# Designing a minibinder for a RelE/ParE family toxin

The target is a type II toxin-antitoxin system RelE/ParE family toxin from Sulfurimonas sp.

Target sequence: MQIIFKDSFSARLDEILDYISEDSVKEALSFNSQLYKKIKDIPLMPYKCRKSTHYNNDNIRDLIFKGYTIAYLVGHEHIVILGILKYRQTF

Starting binder: SPGLFLIKVVIYEMIKWGEKNGVGKVSKEDFLKLFKETFFELLKDHADEDFIEFEYDIANKELIKILNEEVPEEEVDLKELYEIVKKLR

Here is the predicted structure of the unmutated complex.
């Protein structure tokens, strides 16, 4: 099962990494590597994460990581990483 | 754009290397080789090799696009490229 990253996710992640790097480049590198490691493990148990609070679709799941929500779609042949946003901003 | 953060970080490290060695410009071929070496060296303590390769493929694809669009010469001025990349989104 392959992983596809939407441009909206990648652009927002770059903004987040730039923000973290203002305090520490090493922390931004660690955040990035840990996040991708979590994402690469999604295909092992695609439905482990909770149903998305932002979409009315059981195949869209929320991965919570360090105060961020990563929304992804469980497709037939692919996992699609839809976006990343601040966890507490949703409600 | 995908990989821009890592491209910026790696180019900054290459500038530090260049200042230490008296190098401000390199050929595109040498630049891409040094970028790969510096990318893997920088990330070796933060991720395993499989994830580093995955992240490198994303960054290298974007880097080649930037070089084709923004650097018409055969040589790359490290500081000039860094300023270009800092302005991209």

All structures, and all verdicts on whether binding rises, falls or holds, come from computation rather than measurement.

## The binder's first helix and nearby positions

Trial 1. Binder F5 rests against target L17, D18, S21 and A28, while binder L6 grazes target L29 and N32. What follows from F to H at position 5 and L to N at position 6?

Result: The pair is predicted to diminish binding greatly, and no reliable complex emerges. Polar side chains probably suit this partly hydrophobic patch poorly.

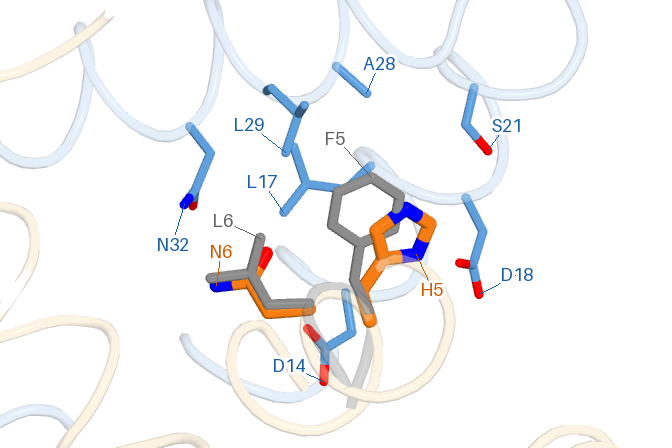
Substitutions at 5 and 6 overlaid on the parent pose near target L17, A28 and L29, with old side chains gray, new ones orange and target residues blue. The close-ups each come from a single predicted structure, whose polar contacts are dashed; some don't hold up in repeat predictions, and the text doesn't count them.

Trial 2. Binder V9 packs against target V25. What about V to Y at position 9, with L to S at the lightly touching position 6?

Result: The calculation strongly disfavors them and cannot place the binder with confidence. Tyrosine may crowd V25, or serine may weaken the helix's hydrophobic face.

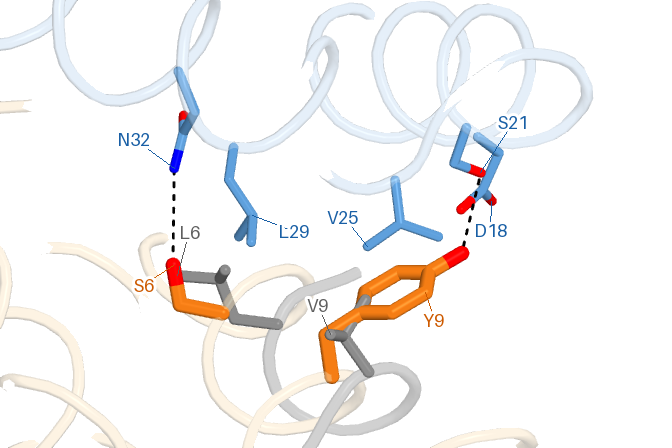
Y9 and S6 near target V25, L29 and N32.

Trial 3. Binder L4 brushes target D14, and binder F51 lies against target K37. How do L to A at position 4, F to V at position 5 and F to E at position 51 fare?

Result: Predicted binding falls sharply, leaving the pose uncertain. Losing two aromatic contacts at once is a plausible cause.

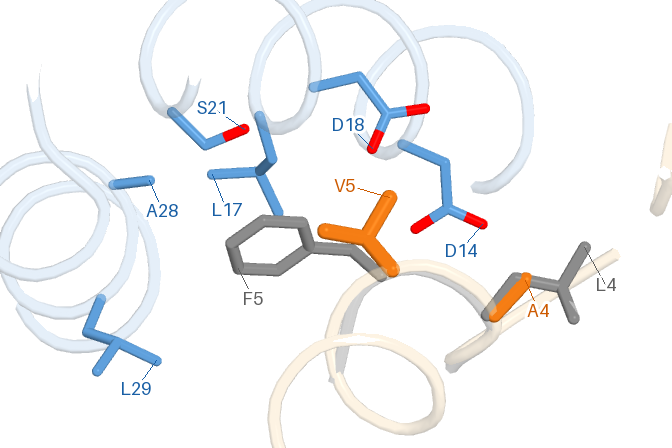
V5 and A4 overlaid on the parent pose near target D14, L17 and A28.

Trial 4. Binder E55, in the third helix, hydrogen-bonds to target N32 and packs against Y36. What do E to T at position 55 and L to H at position 6 do?

Result: They are disfavored by the calculation, with no dependable pose. Threonine may be too short to reach N32, though histidine could equally be responsible.

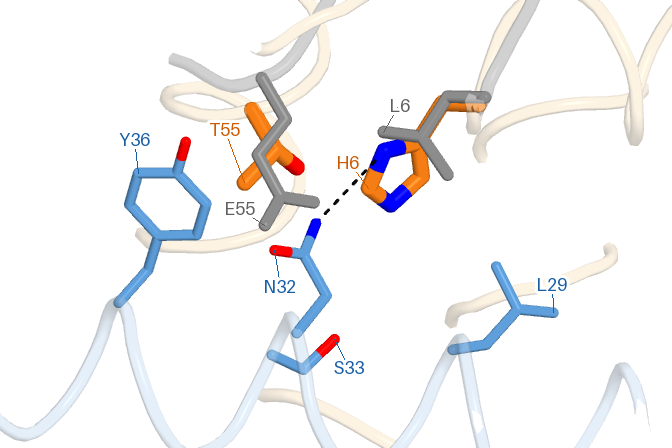
H6 and T55 near target L29, N32 and Y36.

Trial 5. Binder L42, in the second helix, contacts target L29. What happens with L to Y at position 42, L to E at position 4 and F to S at position 5?

Result: A large loss of binding is predicted, and the placement is unresolved. Serine cannot cover the ring's surface, and glutamate may repel target D14.

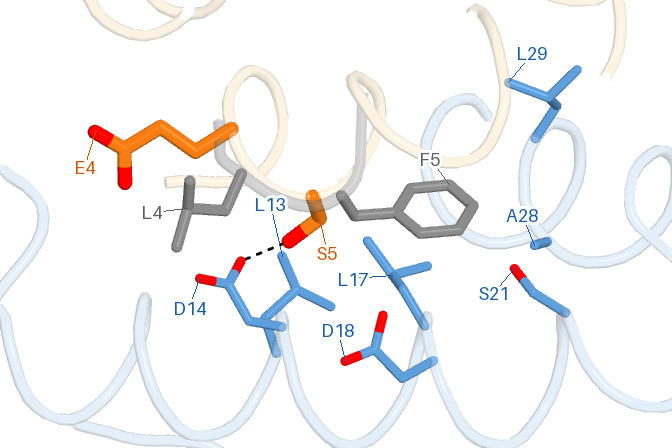
S5 and E4 near target D14, L17 and D18.

Trial 6. How does F to A at position 5, facing target L17, combine with E to Q at position 55, facing target N32?

Result: The substitutions are predicted to diminish binding and yield no trustworthy complex. Glutamine can still form hydrogen bonds, so the missing ring is the likelier cause.

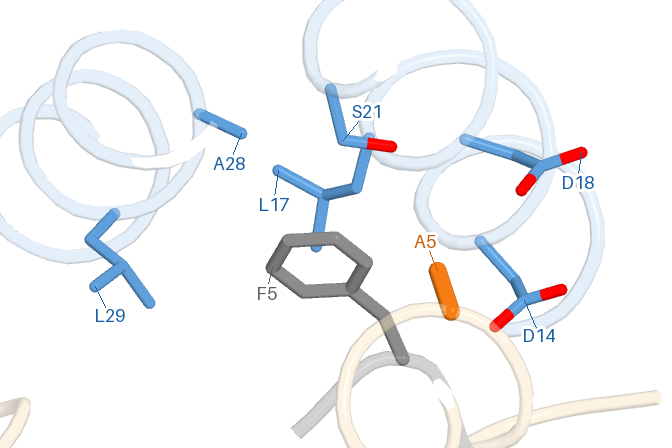
A5 near target L17, S21 and A28.

Trial 7. Binder R89 has no steady target contact, and binder L4 and L6 touch only lightly. What comes of L to M at position 4, L to G at position 6 and R to Y at position 89?

Result: The calculation heavily disfavors the set and finds no convincing pose. Glycine may destabilize the helix that carries binder F5.

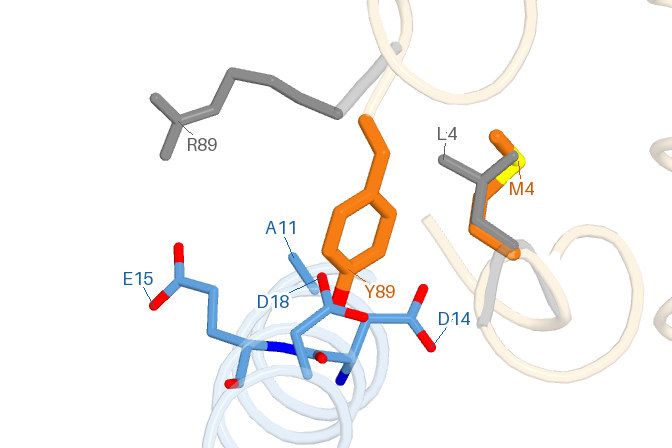
Y89 and M4 overlaid on the parent pose near target D14, E15 and D18.

Trial 8. Binder V9 and L42 meet target V25 and L29, respectively. What is the effect of V to P at position 9 and L to R at position 42?

Result: Modelled binding drops steeply, without a reliable pose. Proline probably disrupts the helix, while arginine brings charge to a hydrophobic contact.

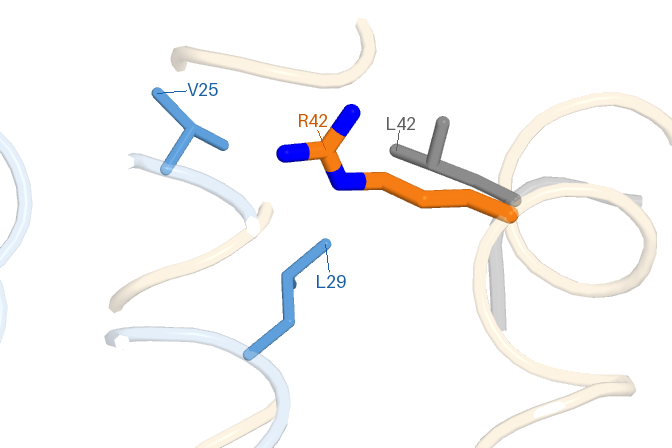
R42 overlaid on the parent pose near target V25 and L29.

## The binder's second and third helices

Trial 9. Binder K8 forms a salt bridge with target D18, binder A47 grazes target S33, and binder E55 bonds to target N32. What about K to N at position 8, A to F at position 47 and E to F at position 55?

Result: The calculation disfavors this trio, and its placement is uncertain. Giving up both the salt bridge and the hydrogen bond may explain why.

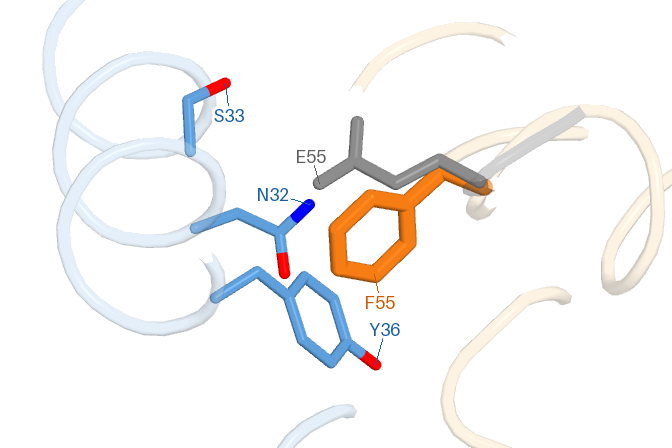
F55 overlaid on the parent pose near target N32, S33 and Y36.

Trial 10. What happens with E to Y at position 55, beside target N32 and Y36, and R to H at the uncommitted tail position 89?

Result: Predicted binding is about the same, so the starting binder remains the parent sequence. Binder Y55 keeps the Y36 contact but loses the N32 bond. Binder H89 reaches target D14 and D18, and binder D50 forms a salt bridge with target K40, perhaps offsetting the loss.

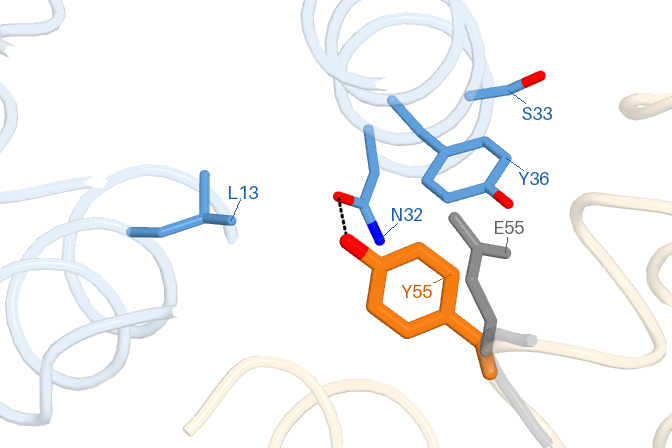
Y55 near target N32, S33 and Y36.

Trial 11. Binder L4 and L43 skim target D14 and L29, respectively. How does L to I at both positions fare?

Result: It is predicted to diminish binding, and no secure pose is found. Such faint contacts explain little, though isoleucine's branching near the backbone may disturb the helices.

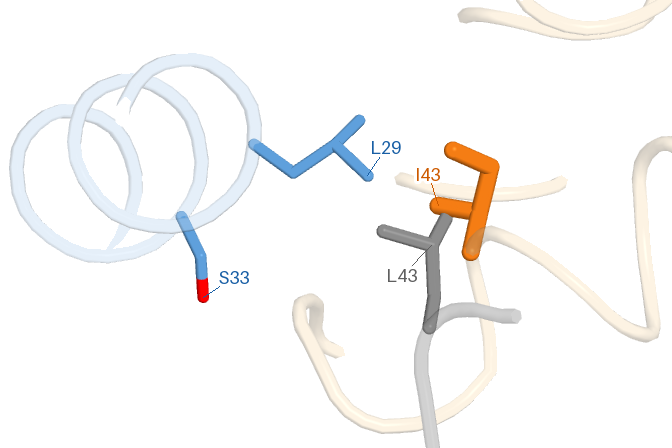
I43 near target L29 and S33.

## The binder's loops and helix surfaces

Trial 12. Binder H46, in a loop, packs against target L29 and makes a backbone hydrogen bond to S33. Binder E62 has no steady target contact. What do H to F at position 46 and E to L at position 62 do?

Result: They are predicted to boost binding greatly, and this becomes the parent sequence. Binder F46 keeps the S33 bond and spreads across target K26, L29 and S30, while L62 stays off the target. Binder S1 gains a backbone hydrogen bond to target S10, and binder P2 now packs against target L13 and L17. The larger, nonpolar ring probably covers the L29 patch better, although it is not tested alone.

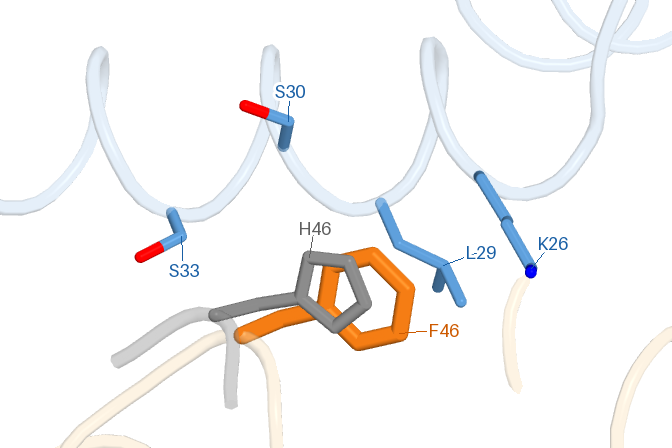
F46 near target K26, L29, S30 and S33.

Trial 13. Binder G3 just reaches target D14, and binder E37 lacks a steady partner on the target. What follows from G to A at position 3 and E to K at position 37?

Result: The calculation favors the pair, and both carry forward. Neither residue gains contacts, but binder L43 now packs against target L29. Alanine may steady the start of the first helix.

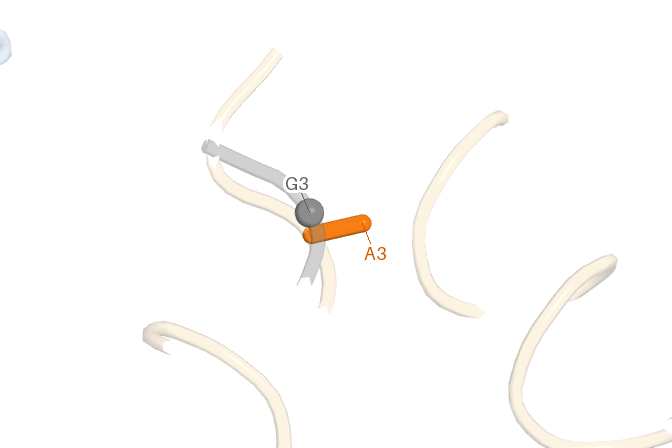
The G to A substitution at binder position 3.

Trial 14. Binder A3 grazes target D14, binder K16 has no steady target contact, and binder F46 covers target K26, L29 and S30. What about A to G at position 3, K to E at position 16 and F to H at position 46?

Result: Computed binding is far weaker. Binder H46 retains only target L29 and S33, and the gains at binder S1 and P2 disappear. Since L62 is still present, this points toward F46 as the source of the earlier boost, though the other two substitutions cloud the comparison.

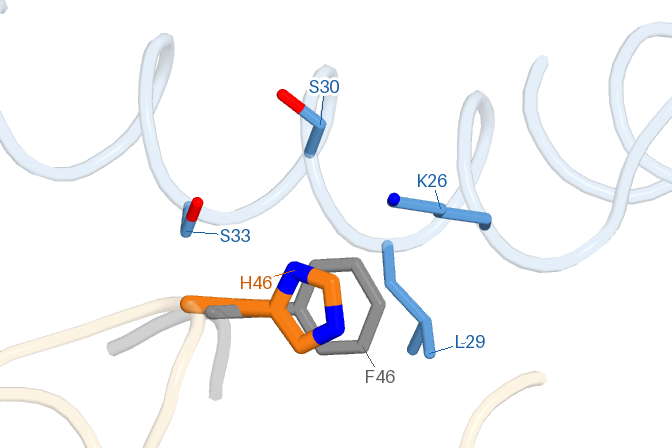
The F to H substitution at 46 near target K26, L29, S30 and S33.

Trial 15. Neither binder D50 nor E70 steadily touches the target. What comes of D to E at position 50 and E to K at position 70?

Result: The calculation sees little difference, and the parent sequence stays. The longer E50 forms a salt bridge with target K40, but binder L43 loses target L29. An exposed salt bridge may be worth little here.

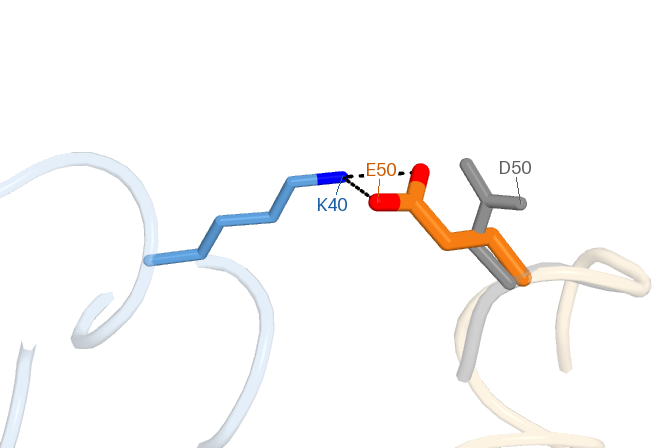
E50 near target K40.

## The binder's aromatic contacts and N terminus

Trial 16. In the parent sequence, F5 also packs against target D14 and makes a backbone hydrogen bond to it, F46 covers the target's L29 patch, and F51 lies on target N32, S33 and Y36. How do F to M at position 5, F to I at position 46 and F to Q at position 51 fare?

Result: They are strongly disfavored by the calculation. M5 keeps only target L17, I46 only L29 and the S33 bond, and Q51 only Y36. Binder P2 also loses target L13. Broad rings seem to fill these surfaces better.

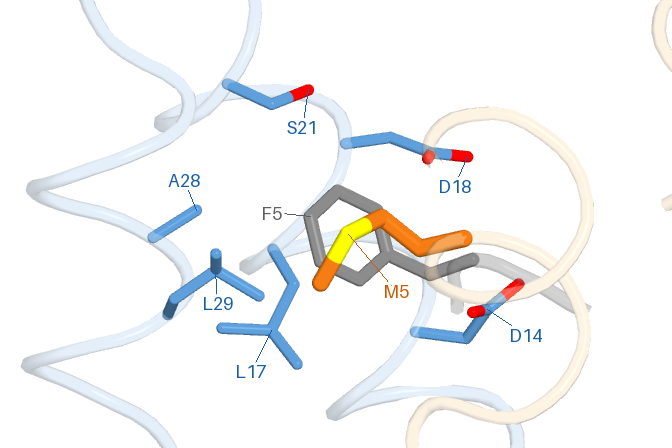
M5 near target D14, L17, D18 and A28.

Trial 17. What happens with F to L at position 5, facing target L17, and F to V at position 46, facing target L29?

Result: The pair is predicted to diminish binding severely, with no credible pose. Both replacements are hydrophobic, so size and shape probably matter too.

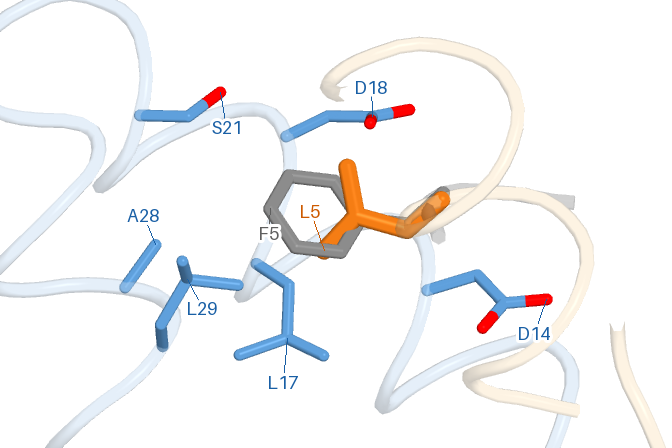
L5 near target L17, S21 and A28.

Trial 18. Binder P2 packs against target L13, D14, L17 and N32, binder V10 has no steady target contact, and binder A47 brushes target S33. What do P to A at position 2, V to T at position 10 and A to G at position 47 do?

Result: The set is predicted to boost binding and is kept. A2 touches the same residues only faintly, T10 and G47 gain nothing, and binder L43 loses target L29. The contacts do not explain the improvement.

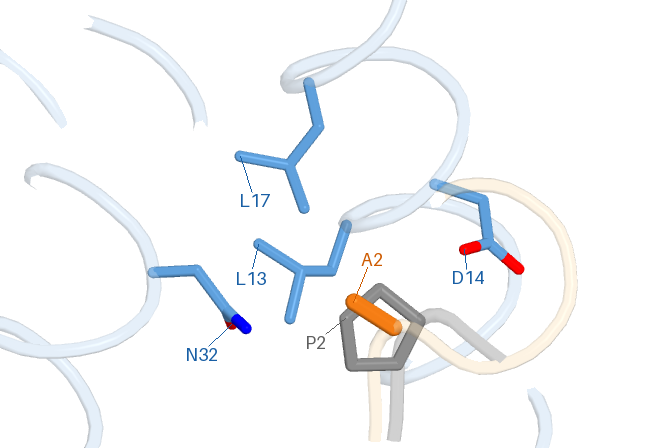
A2 near target L13, D14, L17 and N32.

## What the predictions favor

The best design combines trials 12, 13 and 18. It has a confidently modelled interface and is predicted to bind far better than the starting binder.

Final binder: SAALFLIKVTIYEMIKWGEKNGVGKVSKEDFLKLFKKTFFELLKDFGDEDFIEFEYDIANKLLIKILNEEVPEEEVDLKELYEIVKKLR

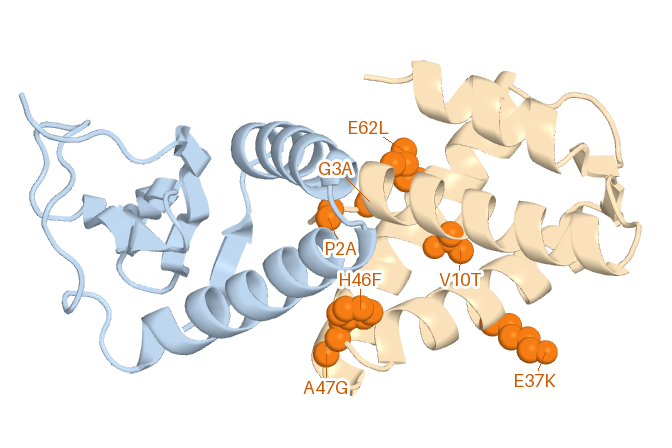
The final complex, with the target pale blue, the binder pale orange and substituted side chains as orange spheres.

The predictions favor broad aromatic side chains along the target's helical face. Binder F5 covers target D14, L17, D18, S21 and A28, and binder F46 covers K26, L29 and S30. Binder F51 meets target N32, S33 and Y36, while binder F54, never varied, meets target F5 and Y36. Aliphatic binder V9 and L42 pack against target V25 and L29.

Polar contacts complete the modelled interface. Positively charged binder K8 pairs with target D18, binder E55 bonds to target N32 but may be replaceable, and backbone hydrogen bonds link binder positions 1, 5 and 46 to target S10, D14 and S33.

Every trial combines substitutions, so individual effects remain inferences. On that basis, the predictions discourage smaller or polar replacements for binder F5, F46 and F51, polar replacements for L6, V9 and L42, and glycine or proline within the first helix.